# An antibody Fv against a Saccharibacteria four-helix bundle

The target is a four-helix bundle protein from Candidatus Saccharibacteria, possibly just one domain of it. The site lies mostly on helices near the two ends of its sequence.

Target sequence: MVGKITSFESLTVWQETQLFAVEVYKATRTFPKEELFAITSQLRRAATSISANIAEGFGRTAVNDKVRFYTMAYGSLLEVKNFPYLSEKLGYLRKDRLDNLIEQSVACQKLINAFKTGLKNGQ

Starting Fv: VH: QVQLQESGGGLVQPRGSLKLSCAASGFTFDNVHRNWVRQAPGKGLEWVARIDHEYYSYATYYADSVRDRFTISRDDSQSMLYLQMNNLKTEDTGIYYCVRDRYFGTMAYWGQGTTLTVSS VL: DIQLTQSPSSLAVSAGEKVTMNCKSSQNLLRPGYNINGLAWYRQKPGQSPKLLIYWASDRASGVPDRFTGSGSGTDFTLTISSVQAEDLAVYYCKQDYSLHTFGGGTKLEIK

Computed backbone of the complex, before any changes:
């Protein structure tokens, strides 16, 4: 259907946040094993929650429900955005990898906000 | 900080060929789209080509003016972008910039440009 | 193809004056489902590479002074410089990214 979104998989905001989660998994693959149940698990759980909340909100019919889930997606993004800085200081993450993750997180942050604002315009 | 450096420009006769290169540094470029933008002397900017990153299967896109004559490619292991230019015309003369972006993103990072002159 | 028309093609003003330049798109650039116009503004100083000023029609890029303001939506867009400085001597381009990339023809700003 031209011009209509019929599934969450076709949403750019979902696609880009999924790709961000993939990058978080790649970045944490080499973290020390003692972080498995600390930084690693926290980052990965928060990263996967971003796109999961977008998919959940897409499936809701009430606009207020959609906004709640997209706001939760935004919160999970900020949680993930916090940890790369710490991970770089601890020597788990190279500076160039940090810069890439931060840039990608900012892009996702702006997409989520724009997607929420689009609901007010009947989207 | 992101740095992009083009090279390979020069003087070429019409119908000739030339390959431009762009080296990137500062952070990985695996997850961004790469572009070439050109500017003829005294003229405006013209987008030339784009190559997507791996997650979009390295899809390529070309301006109509260069389709079938130019080929964009990338080597992510070396952080390189290339533009193979064949059957060059005088109207291909200009400065060529390498540029990167993301979907819905912006062309925020530009190289300094390399000059191509096509004349007989 | 999406066409962008910039006006005026050139203008000259004194330092400190307000400048407004326009960009008109042949198509609506507001992305369905988002509050994003696929429109950006670039400044190209003589002998230099273009520099991003404004993206998404109205968002200022990092490090860009407050005097640069982008506005508009859909098909009509405006770049305003509230108090022109000598270093603003440049050609200004709008660019759409709704579908690939298209640049406008540019507006040349001269300082008297």
């Amino acid at each position: 259907m031209v011009g209509k979104i019929t599934s969450f998989e076709s949403l750019t905001v979902w696609q880009e946040t999924q790709l961000f989660a993939v990058e978080v998994y790649k970045a944490t693959r080499t973290f020390p094993k003692e972080e498995l149940f600390a930084i690693t698990s926290q980052l990965r759980r928060a990263a996967t929650s971003i796109s999961a909340n977008i998919a959940e909100g897409f499936g809701r019919t009430a606009v207020n429900d959609k906004v709640r889930f997209y706001t939760m997606a935004y919160g999970s993004l900020l949680e993930v955005k916090n940890f790369p800085y710490l991970s770089e200081k601890l020597g788990y993450l190279r500076k160039d990898r940090l810069d890439n993750l931060i840039e990608q997180s900012v892009a996702c942050q702006k997409l989520i906000n724009a997607f929420k604002t689009g609901l007010k315009n009947g989207q | 900080q992101v740095q992009l450096q083009e090279s390979g420009g020069g003087l070429v006769q019409p119908r000739g060929s030339l390959k431009l290169s762009c080296a990137a540094s500062g952070f990985t470029f695996d997850n961004v789209h790469r572009n070439w933008v050109r500017q003829a002397p005294g003229k405006g900017l013209e987008w030339v080509a784009r190559i997507d990153h791996e997650y979009y299967s390295y899809a390529t896109y070309y301006a109509d003016s260069v389709r079938d004559r130019f080929t964009i490619s990338r080597d992510d292991s070396q952080s390189m972008l290339y533009l193979q230019m064949n059957n060059l015309k005088t109207e291909d003369t200009g400065i060529y910039y390498c540029v990167r972006d993301r979907y819905f993103g912006t062309m925020a990072y530009w190289g300094q440009g390399t000059t191509l002159t096509v004349s007989s | 193809d999406i066409q962008l028309t910039q006006s005026p093609s050139s203008l000259a003003v004194s330092a400190g004056e307000k400048v407004t330049m326009n960009c008109k798109s042949s198509q609506n650039l507001l992305r369905p489902g988002y509050n994003i116009n696929g429109l950006a503004w670039y400044r190209q100083k003589p002998g230099q590479s273009p520099k991003l000023l404004i993206y998404w029609a109205s968002d200022r890029a990092s490090g860009v002074p407050d005097r640069f303001t982008g506005s508009g939506s859909g098909t009509d867009f405006t770049l305003t410089i509230s108090s022109v400085q000598a270093e603003d001597l440049a050609v200004y381009y709008c660019k759409q990214d709704y579908s690939l990339h298209t640049f406008g023809g540019g507006t040349k700003l001269e300082i008297k």

All structures and binding outcomes here were computed, and none is an experimental finding. Numbering runs sequentially along each chain. Residues marked heavy or light are the antibody's, and the rest are the target's. Each design was compared with the parent sequence, meaning the best one up to that point.

## CDR-L1 and CDR-L2

Light Y34->M replaced a tyrosine that hydrogen-bonded to the backbone of T12 and V13 and rested against V13 and F115. Predicted binding deteriorated sharply. No reliable pose emerged, perhaps because methionine has neither the flat ring nor the hydroxyl.

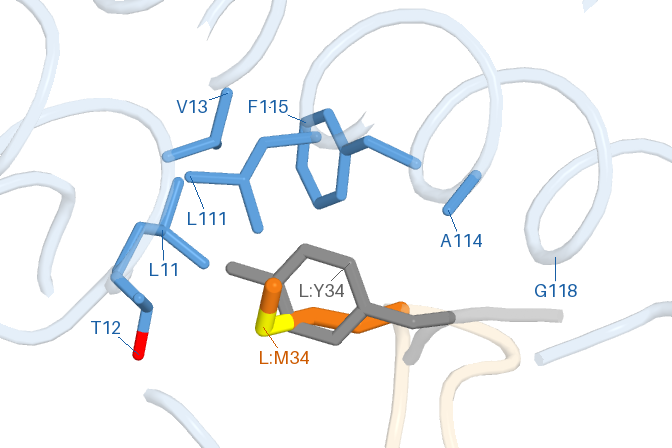
Light Y34->M near T12, V13 and F115, with the old side chain gray, the new one orange and target residues blue. The close-ups each come from a single predicted structure, whose polar contacts are dashed; the text goes by what most predictions agree on, which may be fewer bonds.

Light W56->Q changed a CDR-L2 tryptophan lying against K110. I'd call it a heavy loser for predicted binding. The model could not place this variant with confidence. An indole offers lysine's long side chain a broad surface, which glutamine probably could not match.

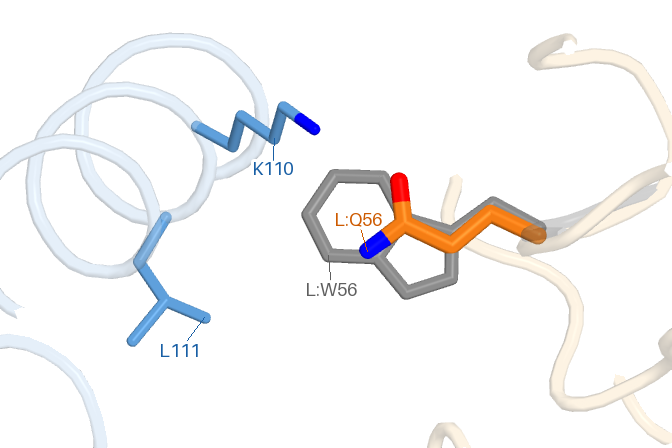
Light W56->Q, overlaid on the parent pose beside K110 and L111.

Light N35->D altered a residue that only grazed T117, G118 and N121. It seemed to enhance predicted affinity and was kept. Light D35 made a backbone-to-backbone hydrogen bond with A114 and leaned on T117. Heavy F29 also reached N100, while light Y55 stopped packing against K110. Since the new bond used the backbone, I suspect aspartate helped by settling the loop.

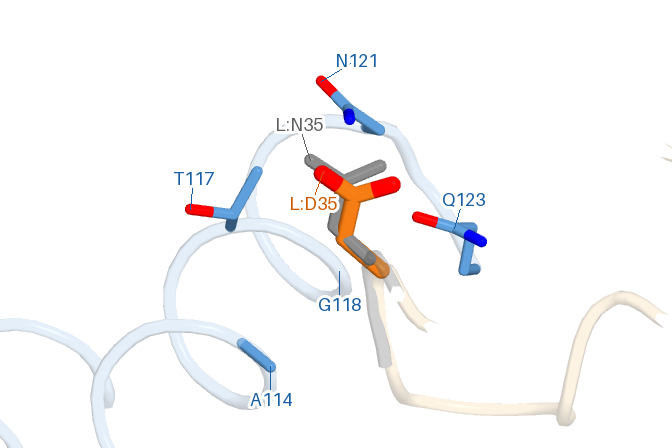
Light N35->D beside A114, T117 and G118.

## CDR-H2 and the light-chain loops

Next came heavy H53->Y/light L30->P/light Y34->F. Heavy H53 touched L19, light L30 brushed Q123, and light Y34 had its earlier contacts plus L111 and a backbone bond to Q123. Modelled binding fell far below the parent sequence. Heavy Y53 gained a hydrogen bond to E16, and light P30 still brushed Q123. Light F34 kept its hydrophobic contacts but lost the hydrogen bonds, a plausible cause that this design alone could not establish.

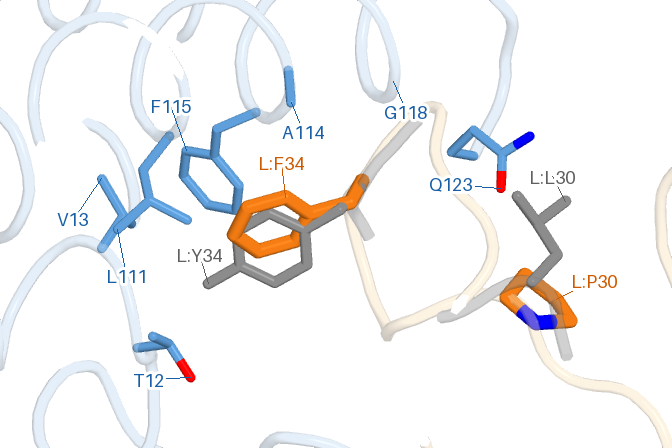
Light L30->P/Y34->F with T12, V13, F115 and Q123.

Heavy S57->N changed a CDR-H2 residue with no lasting target contact. I'd call it neutral for predicted binding, and it was not kept. Asparagine stayed clear of the target too, which likely explains the indifference.

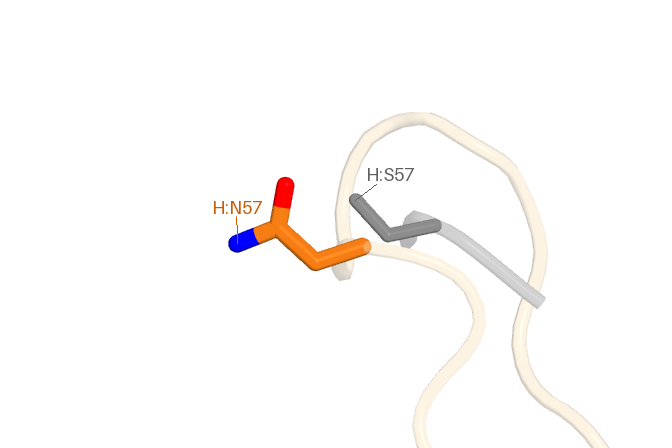
Heavy S57->N, with no target residue near enough to draw.

In heavy Y55->R/light G33->N/light Y98->W, the old residues respectively sat against L19, skimmed the stretch from A114 to Q123, and touched V2. The set seemed to diminish predicted affinity greatly, and no dependable pose remained. Charge beside a leucine, a side chain replacing glycine, or a larger ring could each have been responsible.

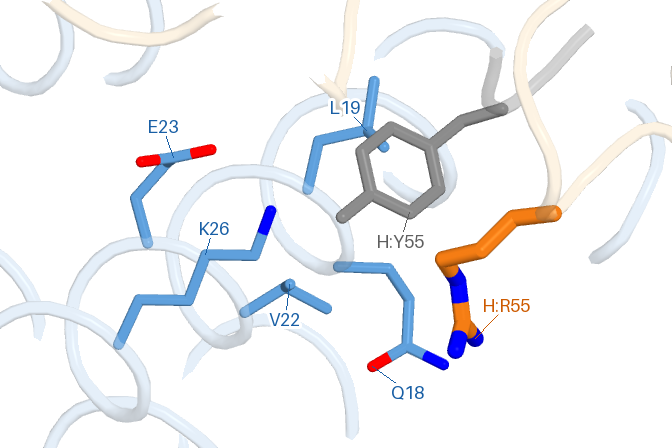
Heavy Y55->R near L19, V22 and K26.

## CDR-H3 and the light chain along the C-terminal helix

Heavy Y103->F/heavy F104->A/light Y98->N changed aromatics that contacted E16 and A107, T12 and L111, and V2, respectively. Computed binding deteriorated. Heavy F103 retained A107, heavy A104 shifted to E16 with a backbone hydrogen bond, and light N98 lost touch with the target. Heavy Y56 also lost its bond to E16. Uncovering L111 may have hurt, but no change was tested alone.

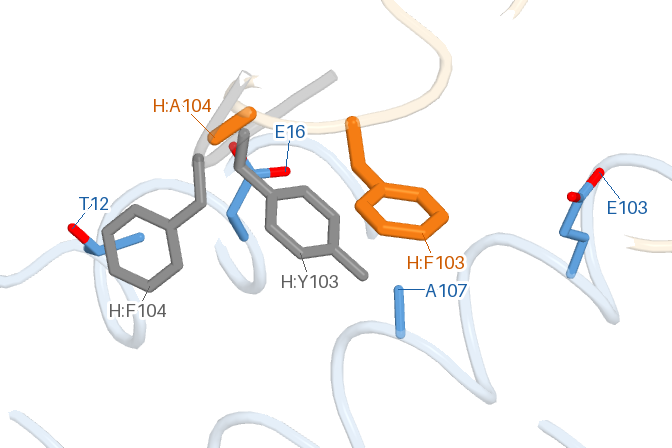
Heavy Y103->F/F104->A near T12, E16 and A107, with the old binder overlaid on the new pose.

Light D35->E lengthened the residue that bonded to A114's backbone and touched T117. I'd call it a big loser for predicted binding. No trustworthy pose was found. Charge was unchanged, so the position probably needed a short side chain, with aspartate suiting it better than asparagine.

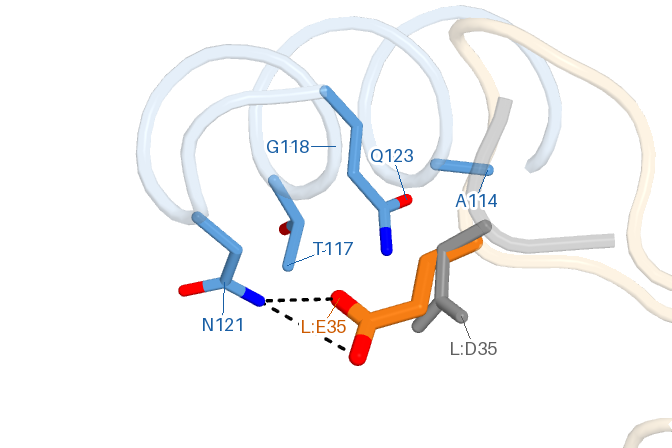
Light D35->E beside A114, T117 and G118.

Light Y55->S replaced a framework tyrosine that hydrogen-bonded to K110. It seemed to raise predicted affinity and joined the parent sequence. Serine made no stable target contact, but heavy Y109 now lay against E103. Removing the ring may have let the Fv seat differently, though the contacts did not fully explain the gain.

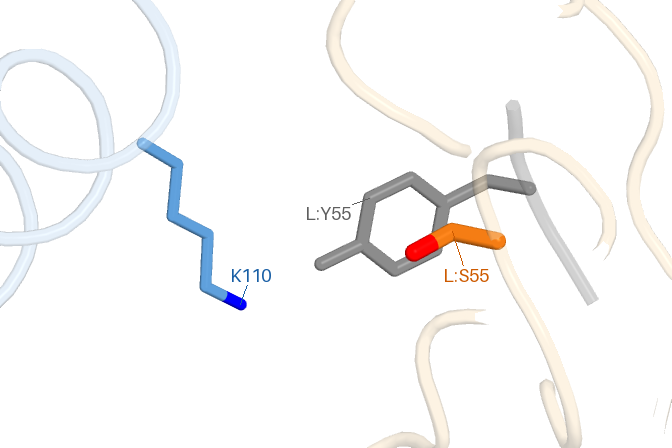
Light Y55->S with K110.

## The heavy-chain loops and neighboring light-chain positions

Before heavy T28->I/heavy V32->K/light R31->K, heavy T28 hydrogen-bonded to N100, heavy V32 was out of contact, and light R31 grazed Q123. Predicted binding held steady, so the parent sequence stayed. Heavy I28 rested on R97 and N100, heavy K32 supplied a bond to N100, and light K31 brushed T12. These and other traded contacts apparently balanced out.

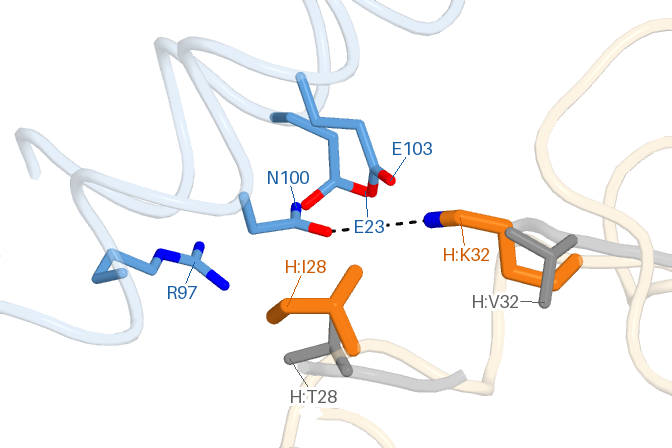
Heavy T28->I/V32->K near R97, N100 and E103.

Light Y34->F, now alone, removed just the hydroxyl from the tyrosine that bonded to the T12 and V13 backbone and packed against V13, L111 and F115. I'd call it a major loser for predicted binding. The pose became uncertain. Together with the methionine result, this suggested that hydrophobic bulk needed the hydroxyl to anchor it.

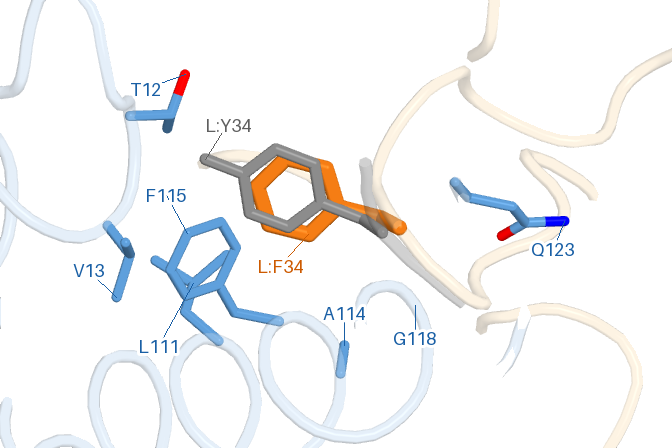
Light Y34->F among T12, V13, L111 and F115.

Heavy Y56->N/Y103->V/F104->Y changed residues that respectively hydrogen-bonded to Q15 and E16, touched T12, and covered T12 and L111. The combination seemed to enhance predicted affinity and was carried forward. Heavy N56 left the interface, heavy V103 met T12 and E16, and heavy Y104 kept the ring's packing while adding a hydrogen bond to T12. Heavy Y55 gained a bond to K26. Tyrosine plausibly suited that mixed polar and greasy patch, but the credit belonged to the set.

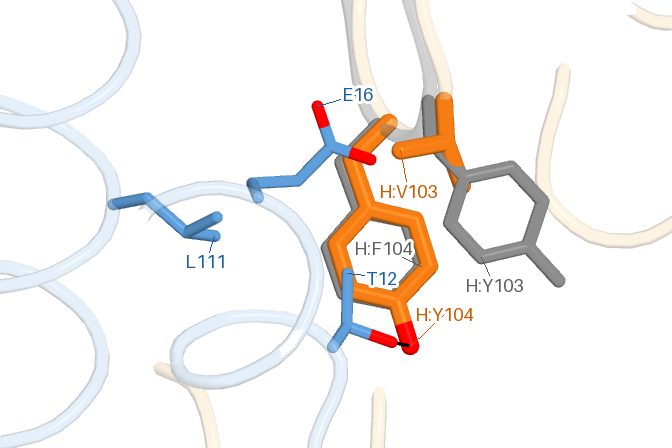
Heavy Y103->V/F104->Y against T12, E16 and L111.

Heavy V32->K/T106->G/M107->L involved only residues without persistent target contacts. Modelled binding deteriorated severely. The replacements made no steady contact either, yet heavy V103 slipped off T12 and reached A107, heavy Y104 lost its T12 bond, and heavy R102 left Q104. I would infer that CDR-H3 had lost support for its shape.

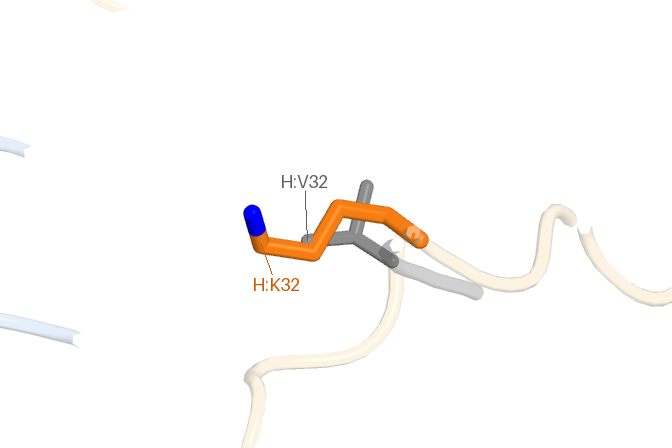
Heavy V32->K, with no target residue close enough to show.

Heavy V32->K/heavy S57->N/light S55->Y also changed residues that stood clear of the target. I'd call it a substantial loser for predicted binding, and it gave no convincing pose. Restoring the tyrosine reversed an earlier gain, but the lysine, present in both a neutral design and a much poorer one, could also have contributed.

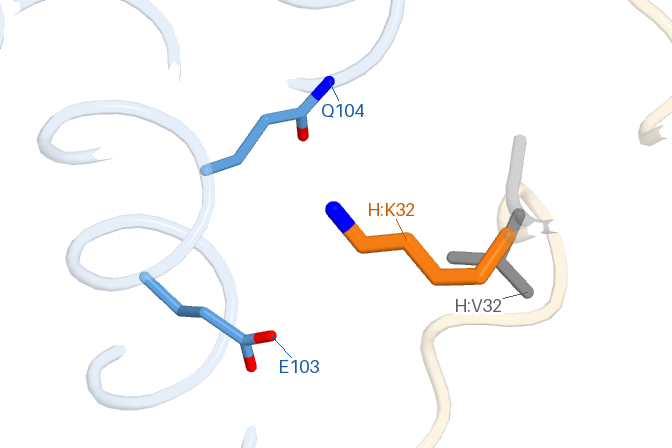
Heavy V32->K, overlaid on the parent pose near E103 and Q104.

## The whole interface

The best design combined light N35->D/Y55->S with heavy Y56->N/Y103->V/F104->Y. Its predicted binding was far better than the starting Fv's, and its interface was modelled with confidence.

Final Fv: VH: QVQLQESGGGLVQPRGSLKLSCAASGFTFDNVHRNWVRQAPGKGLEWVARIDHEYNSYATYYADSVRDRFTISRDDSQSMLYLQMNNLKTEDTGIYYCVRDRVYGTMAYWGQGTTLTVSS VL: DIQLTQSPSSLAVSAGEKVTMNCKSSQNLLRPGYDINGLAWYRQKPGQSPKLLISWASDRASGVPDRFTGSGSGTDFTLTISSVQAEDLAVYYCKQDYSLHTFGGGTKLEIK

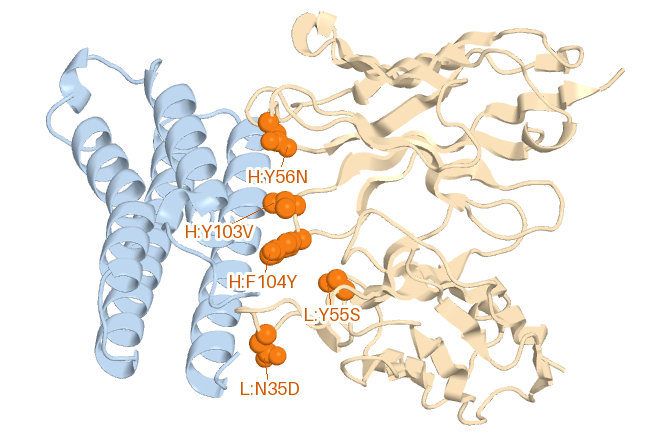
The final complex, with the target pale blue, the binder pale orange and changed side chains as orange spheres.

The predictions favored tyrosine at light 34, with its ring on V13, L111 and F115 and its hydroxyl available to the T12 and V13 backbone. They favored short aspartate at light 35 by A114 and T117, tryptophan at light 56 against K110, and small serine at light 55. With less direct evidence, they also favored an aromatic at heavy 104 over T12 and L111, with tyrosine in the best combination.

In the final model, heavy R100 and light D59 formed salt bridges with E103 and K110, respectively, heavy F27 and F29 covered N100, and heavy Y55 spanned L19 and K26. None of those positions was tested alone.

The predictions argued against dropping the light 34 hydroxyl, lengthening light 35, or trading the light 56 ring for glutamine. They also called for care with residues that support CDR-H3, even those that never touch the target.